Side-chain changes in a minibinder against an SseB domain protein

The target was the SseB protein N-terminal domain-containing protein from Malonomonas rubra.

Target sequence: MATKLDEALALGAKDPKAQPLYYDLFLNSLFFIPVIEEKTAENDETKNDVNEDDGSLPLLVQANGNEYLMLFDTIKRLQDWADDSVKYAALPGHAVTEMSLPNLYWALNYGTEHQKMFEPKEIAWLKEIVRQTKDASEEQEKQEEPNQQDTE

Starting binder sequence: SPSKYRIFIPPGGIKSDYMLEQVKDAVRELVRRGLEFNIDIDTSRMPKEKAEKFKKELREILEEEEEEEQ

Structure prediction before any mutation:
Amino acid sequence: MATKLDEALALGAKDPKAQPLYYDLFLNSLFFIPVIEEKTAENDETKNDVNEDDGSLPLLVQANGNEYLMLFDTIKRLQDWADDSVKYAALPGHAVTEMSLPNLYWALNYGTEHQKMFEPKEIAWLKEIVRQTKDASEEQEKQEEPNQQDTE
Amino acid sequence: SPSKYRIFIPPGGIKSDYMLEQVKDAVRELVRRGLEFNIDIDTSRMPKEKAEKFKKELREILEEEEEEEQ
Repeated sequence: MATKLDEALALGAKDPKAQPLYYDLFLNSLFFIPVIEEKTAENDETKNDVNEDDGSLPLLVQANGNEYLMLFDTIKRLQDWADDSVKYAALPGHAVTEMSLPNLYWALNYGTEHQKMFEPKEIAWLKEIVRQTKDASEEQEKQEEPNQQDTE
Repeated sequence: SPSKYRIFIPPGGIKSDYMLEQVKDAVRELVRRGLEFNIDIDTSRMPKEKAEKFKKELREILEEEEEEEQ
């Protein structure tokens, strides 16, 4: 069944003025991505050593000379694609955007009627939007401090 | 060993009510399908009442599935 994200994508395809709505919804949606667990080298000792929860890296799929990050917005879509030997993490779209390495492609909902490929330039643009949003939030926190009337 | 599925939302990562609904939907599906999963969701940047309601809703989803199995 179509999700709200699918509907926004279709609307943006028909009307370019609706595309900002799609990207906003994308950044504020949750996506499952395949991950691999990076082995953590022990730092101090054996007491609290090897931290198995220290980090996960996206598992990338190579096709036609490009590297793709796979994203799925529902468990069903993920499972229709999934490999039993692989682990998956769900992250907000803005977090996926921040963590994505340069020059990756994304394949959203691959294998469905609602798939969308993101190109590296599109992803770079999204990264800039995410950065600008974080800057605005930090500015808001500064404005909430006791300096109200003296704004210079 | 860690669960095959993990829902991870870092501090400040929850930006919309839609995302909260997606989390609840994902948990419902993971439970319904009998899949092992782990949840690591930081709600510290949410309003307290909203965070408490959300956590209560997740607990209810987990408890409903237990009752239905009986």

All structures and effects described here were computed, and none was measured by experiment.

The first candidate carried R45Y, at a binder loop arginine that had no steady contact with the target. Swapped into the parent sequence, initially the starting binder, the change severely impaired predicted binding. The variant could not be placed reliably on the target, a result the contacts did not explain.

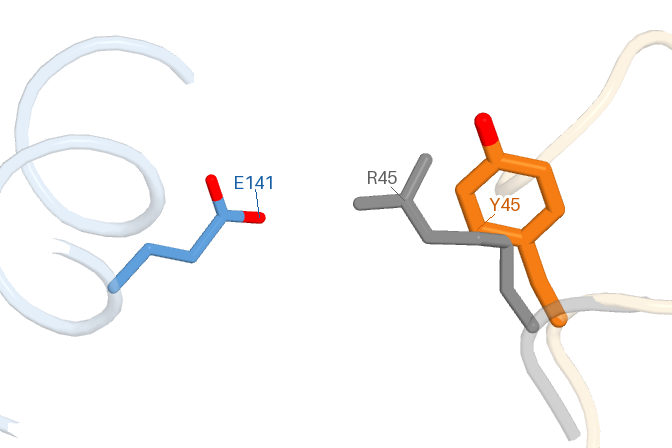
R45Y overlaid on the parent's pose near target Glu141, with the old side chain gray, the new one orange and target residues blue. Here and below, any dashes link polar atoms that lie close in one sampled model; some don't hold up in repeat predictions, and the text doesn't count them.

P10I replaced a binder loop proline that only grazed target Pro92. With P10I, the binder was predicted to grip the target far worse. Ile10 brushed target Ala90, and the binder shifted: its Ala26 reached target Ile75, but its Lys4 lost hydrogen bonds to target Asp84 and Tyr88, and its Tyr5 left target Leu78. Proline's rigid ring may have held the neighboring strand in position.

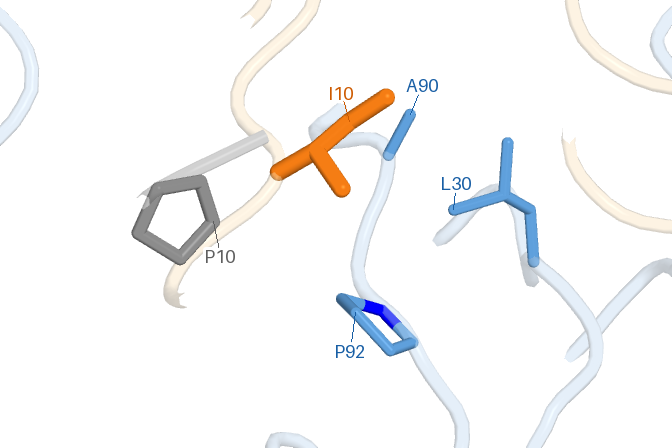
P10I with target Leu30, Ala90 and Pro92, the parent overlaid on the new pose.

S16Q lengthened a binder loop serine that hydrogen-bonded to the backbone of target Asn28. The modelled interaction between the target and the S16Q variant suffered badly, and no dependable binding geometry emerged. Glutamine may have been too long to make the same close-range bond.

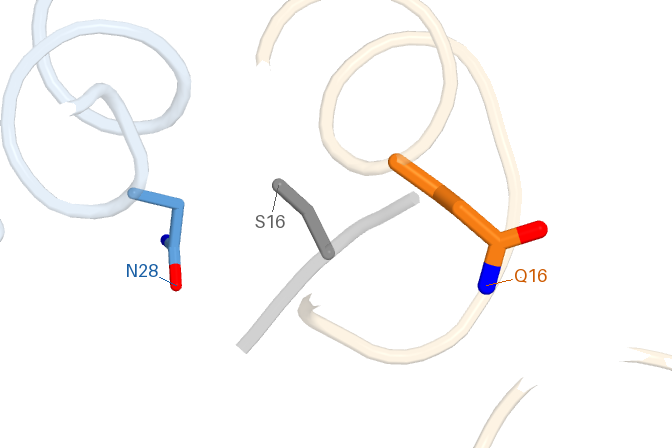
S16Q beside target Asn28.

The next candidate combined K4Y, F8I and M19N. Binder Lys4 formed a salt bridge with target Asp84 and a backbone bond with Tyr88. Binder Phe8, on the first strand, paired with target Ala90 and lay against Leu91, while Met19, on the first helix, touched target Asn28, Leu30 and Pro92. Together the changes greatly weakened predicted binding and left the binder's placement uncertain. Losing a charge, an aromatic ring or nonpolar packing could each have contributed.

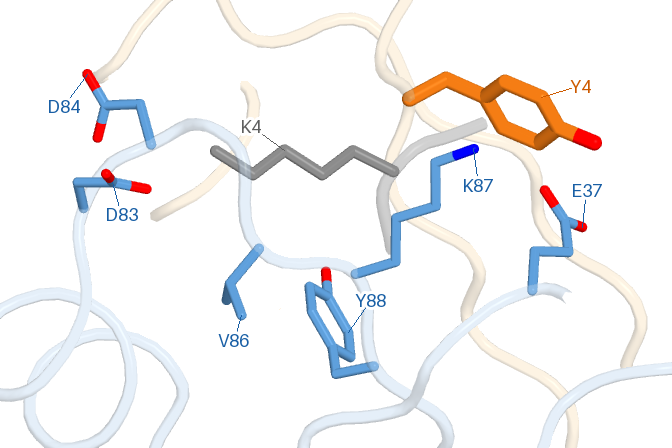
K4Y among target Glu37, Asp84, Lys87 and Tyr88.

Q22Y altered a glutamine on the binder's first helix that rested on target Ser29 and Leu30 and hydrogen-bonded to the Leu30 backbone. In the parent sequence, this change sharply impaired computed binding. No convincing complex was obtained. A bulky ring probably could not reproduce the bond made by the glutamine amide.

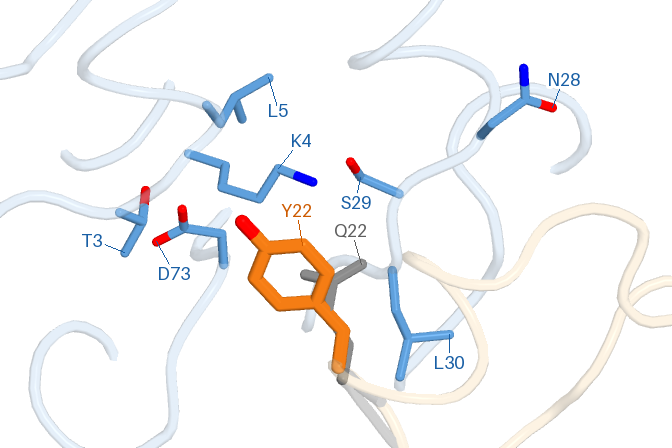
Q22Y overlaid on the parent's pose near target Lys4, Ser29, Leu30 and Asp73.

R6S, G13K and R45Y came together. Binder Arg6 paired backbone to backbone with target Tyr88 and Ala90, the Gly13 backbone bonded to target His94, and Arg45 had no steady partner. With these changes, the binder was expected to grip much less well, and its position was unresolved. R45Y had done similar damage alone, so the result said little about the other two.

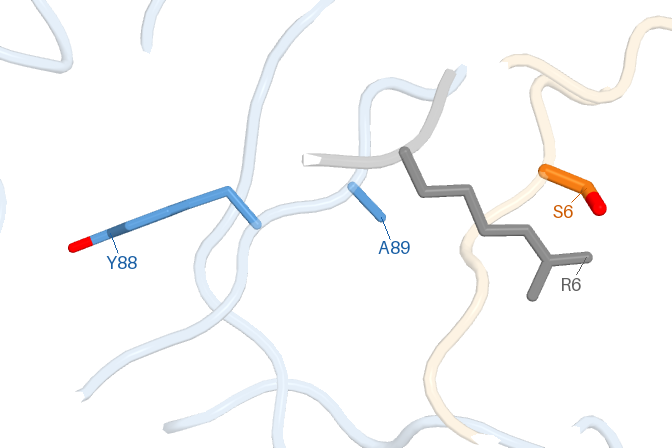
R6S overlaid on the parent's pose beside target Tyr88 and Ala89.

L30S put a small polar residue in the binder's first helix, where Leu30 had rested against target Ile75. The predicted interaction suffered heavily, with no reliable placement. Serine presumably gave up nonpolar packing, and it may also have destabilized the helix.

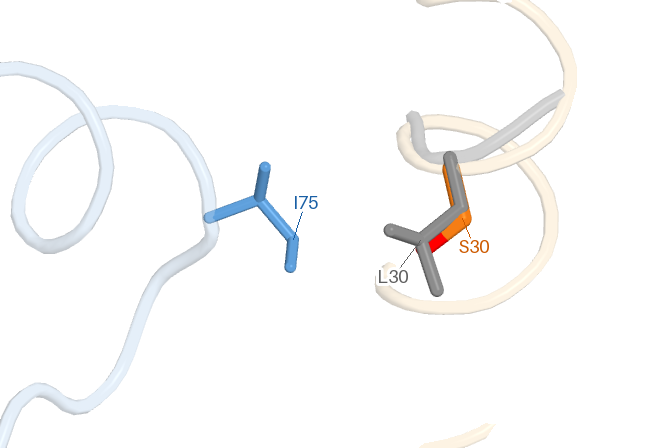
L30S overlaid on the parent's pose beside target Ile75.

R6A trimmed the binder arginine whose backbone paired with target Tyr88 and Ala90. What R6A did to predicted binding was plainly weaken it. Ala6 kept the backbone bonds, but binder Ile7 lost contact with target Phe32. Alanine favors strands only weakly, so it may have supported this one less well.

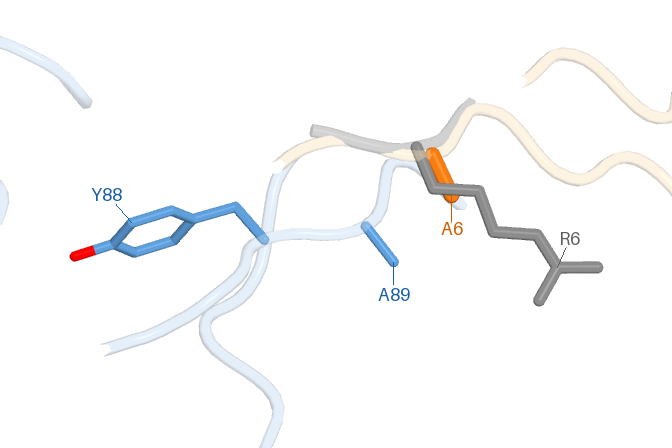
R6A beside target Tyr88 and Ala89.

Another candidate joined R6S, G13K and M19L. In the parent, binder Arg6 paired with target Tyr88 and Ala90, Gly13 bonded to target His94, and Met19 lay on target Asn28, Leu30 and Pro92. Swapped in together, the changes boosted predicted binding, and this candidate became the parent sequence.

Ser6 preserved the strand pairing, Lys13 had no steady contact, and Leu19 sat on target Ser29, Leu30 and Pro92. The binder shifted, bringing its Pro10 onto target His94 and Ala95 and its Tyr5 onto target Lys87. Binder Lys4 lost its hydrogen bond to target Asp84, while Tyr5 and Ile7 left target Leu78 and Phe32, respectively. Branched leucine may have fitted the nonpolar patch more snugly than methionine, but no single change could be credited.

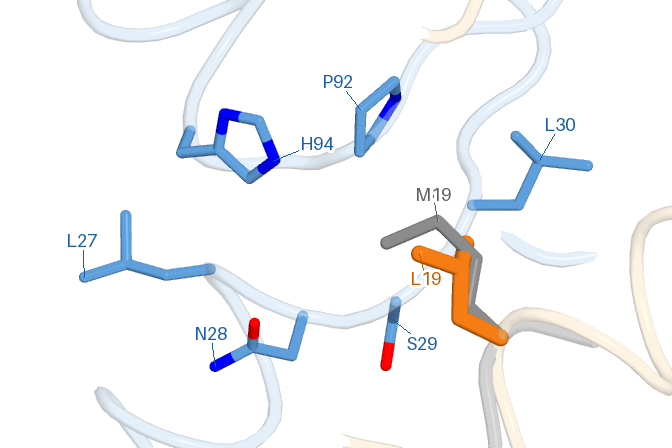
M19L among target Asn28, Ser29, Leu30 and Pro92.

Q22R returned to the binder glutamine that touched target Ser29 and bonded to the Leu30 backbone. With Q22R, the modelled grip was far worse, and no trustworthy arrangement was found. Since tyrosine had also fared poorly, the site seemed to favor glutamine's size and neutral amide.

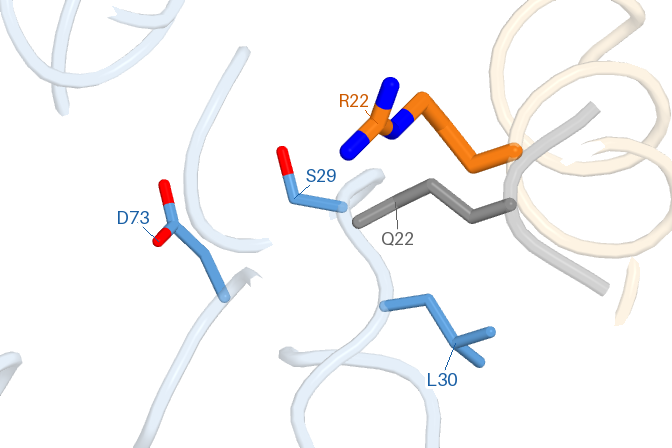
Q22R near target Ser29, Leu30 and Asp73.

P2S changed a proline near the binder's amino terminus that just skimmed target Glu37. The computed interaction was essentially unaffected, and the change was not kept. Ser2 had no steady partner, while binder Lys4 now touched Glu37. This end of the chain apparently contributed little.

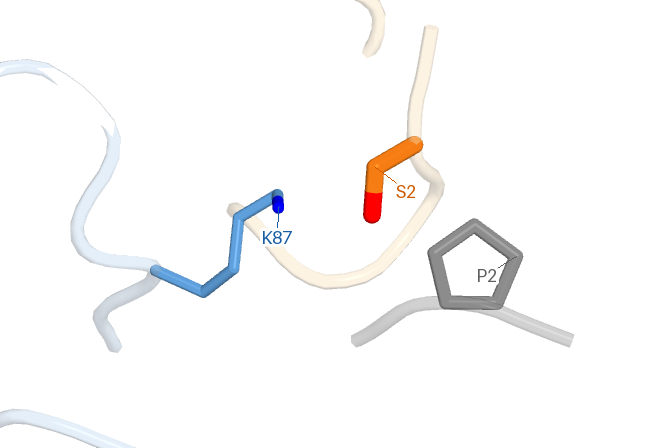
P2S near target Lys87, the parent overlaid on the new pose.

K4P replaced binder Lys4, which in this parent only brushed target Val35, Lys87 and Tyr88. The change left predicted binding about as it was, so the parent stood. Pro4 lay against target Lys87 and made a backbone bond with Tyr88. The lysine's original salt bridge was already gone, which probably made it dispensable.

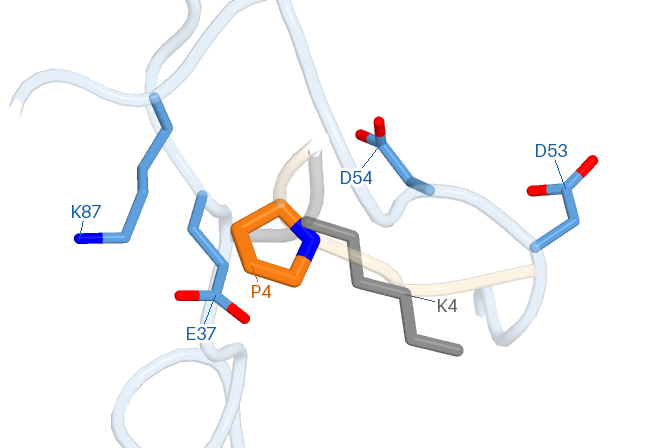
K4P with target Glu37, Asp53, Asp54 and Lys87.

Y5P, S6P and K15P were tested together. Binder Tyr5 hydrogen-bonded to the backbones of target Ser85 and Val86 and lay along Val86, Lys87 and Tyr88. Binder Ser6 paired with target Tyr88 and Ala90, and Lys15 lightly touched target Asn28 and Thr133. Placed in the parent sequence, the prolines severely impaired predicted binding, leaving no well-defined complex. Proline lacks a backbone amide hydrogen, so disrupted strand pairing was a likely cause, though the changes were not separated.

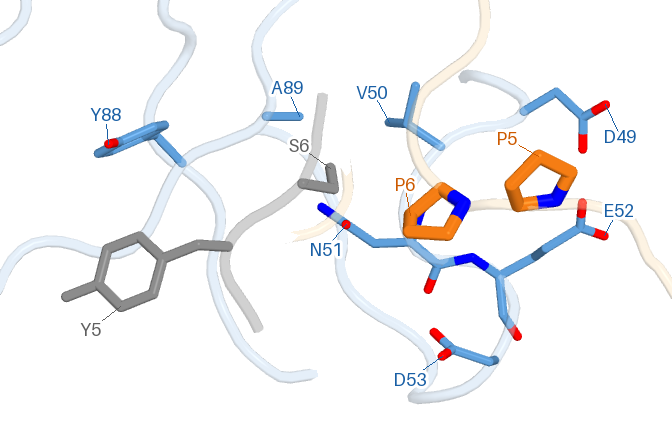
Y5P and S6P overlaid on the parent's pose near target Asp53, Tyr88 and Ala89.

L19M, A26V and T43I formed the next candidate. Binder Leu19 covered target Ser29, Leu30 and Pro92, Ala26 sat against target Phe32, and Thr43, in a loop, had no steady contact. With this set, the binder was predicted to grip far worse and could not be positioned reliably. Valine may have crowded Phe32, or methionine may have fitted less well, but the effects could not be told apart.

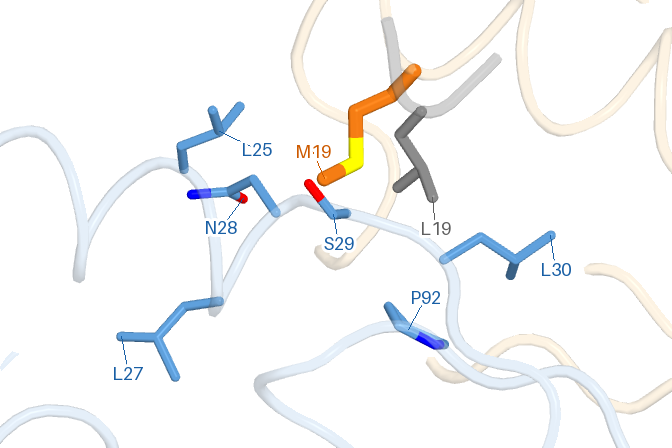
L19M overlaid on the parent's pose near target Asn28, Ser29, Leu30 and Pro92.

G12Y placed an aromatic ring at a binder loop glycine that made no steady target contact. The predicted interaction benefited, and this variant became the parent sequence. Tyr12 settled against target His94, Thr133 and Lys134. Its ring probably covered helical surface that glycine could not reach, with the histidine ring and the lysine's hydrocarbon stem offering suitable partners.

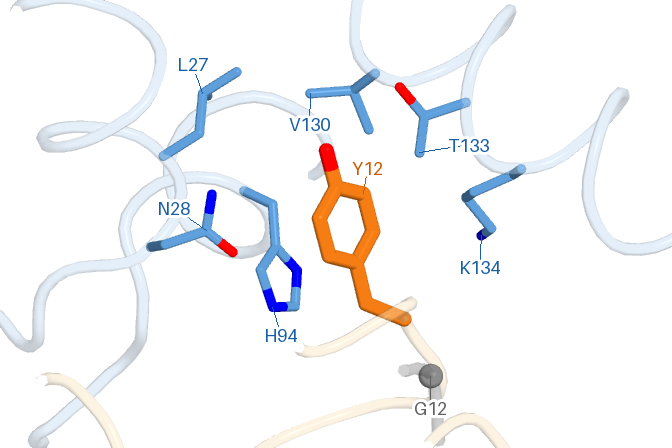
G12Y with target His94, Val130, Thr133 and Lys134.

T43Y introduced the same ring at binder Thr43, which also lacked a steady partner. The change left computed binding much as it was and was not carried forward. Tyr43 made no steady contact either, presumably because the target was out of reach.

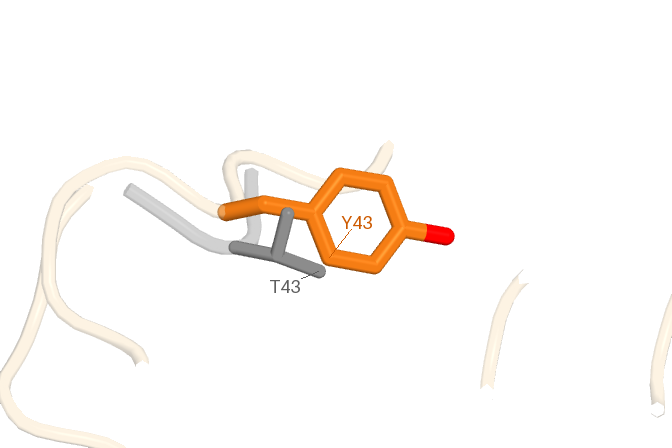
T43Y, with no target residue close enough to be drawn.

S6R, Y12G and L19M restored three starting residues. Binder Ser6 paired with target Tyr88 and Ala90, Tyr12 lay on target His94, Thr133 and Lys134, and Leu19 touched target Asn28, Ser29, Leu30 and Pro92. Swapped into the parent sequence, these changes greatly impaired predicted binding, and the placement became uncertain. Only G13K remained of the accepted changes, which suggested that it could not account for the gains alone.

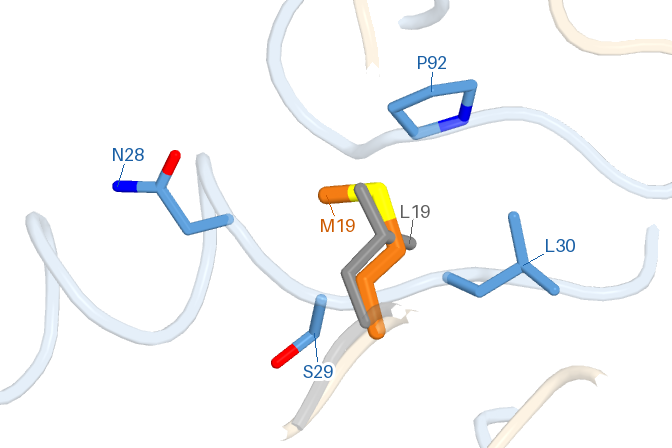
L19M beside target Asn28, Ser29, Leu30 and Pro92.

The best design overall carried R6S, G12Y, G13K and M19L. It was predicted to bind far better than the starting binder, with a confidently modelled interface.

Final binder sequence: SPSKYSIFIPPYKIKSDYLLEQVKDAVRELVRRGLEFNIDIDTSRMPKEKAEKFKKELREILEEEEEEEQ

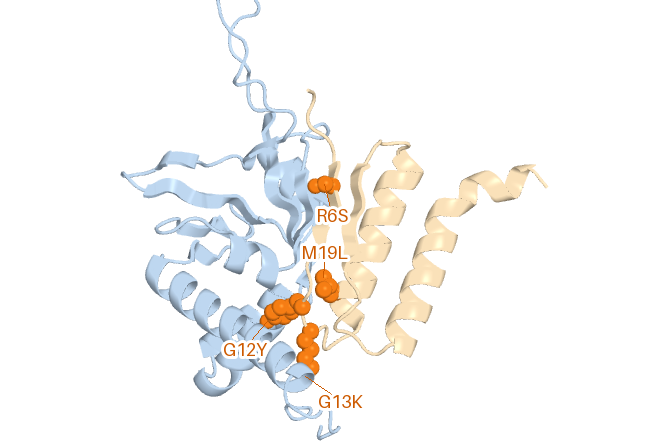
The final complex, with the target pale blue, the binder pale orange and the side chains that differ from the start as orange spheres.

The predictions favored a binder strand whose residues 6 and 8 paired through their backbones with target Tyr88 and Ala90, with binder Tyr5 lying along target Lys87 and Tyr88. In the following loop they favored Pro10 against target Pro92, His94 and Ala95, an aromatic Tyr12 against target His94, Thr133 and Lys134, and the short, polar Ser16. On the binder's helix they favored nonpolar Leu19 over target Leu30 and Pro92, and the Gln22 amide at the target Leu30 backbone. The best design also kept a small Ala26 against target Phe32, and its Lys15 formed a salt bridge with target Asp24.

The predictions argued against isoleucine at binder position 10, glutamine at 16, tyrosine or arginine at 22, serine at 30, tyrosine at 45 and, less strongly, alanine at 6. Prolines within the pairing strand and a return to Met19 also looked unfavorable, although both were tested only alongside other changes. Binder positions 2, 4 and 43 tolerated the single changes tried, with no predicted gain.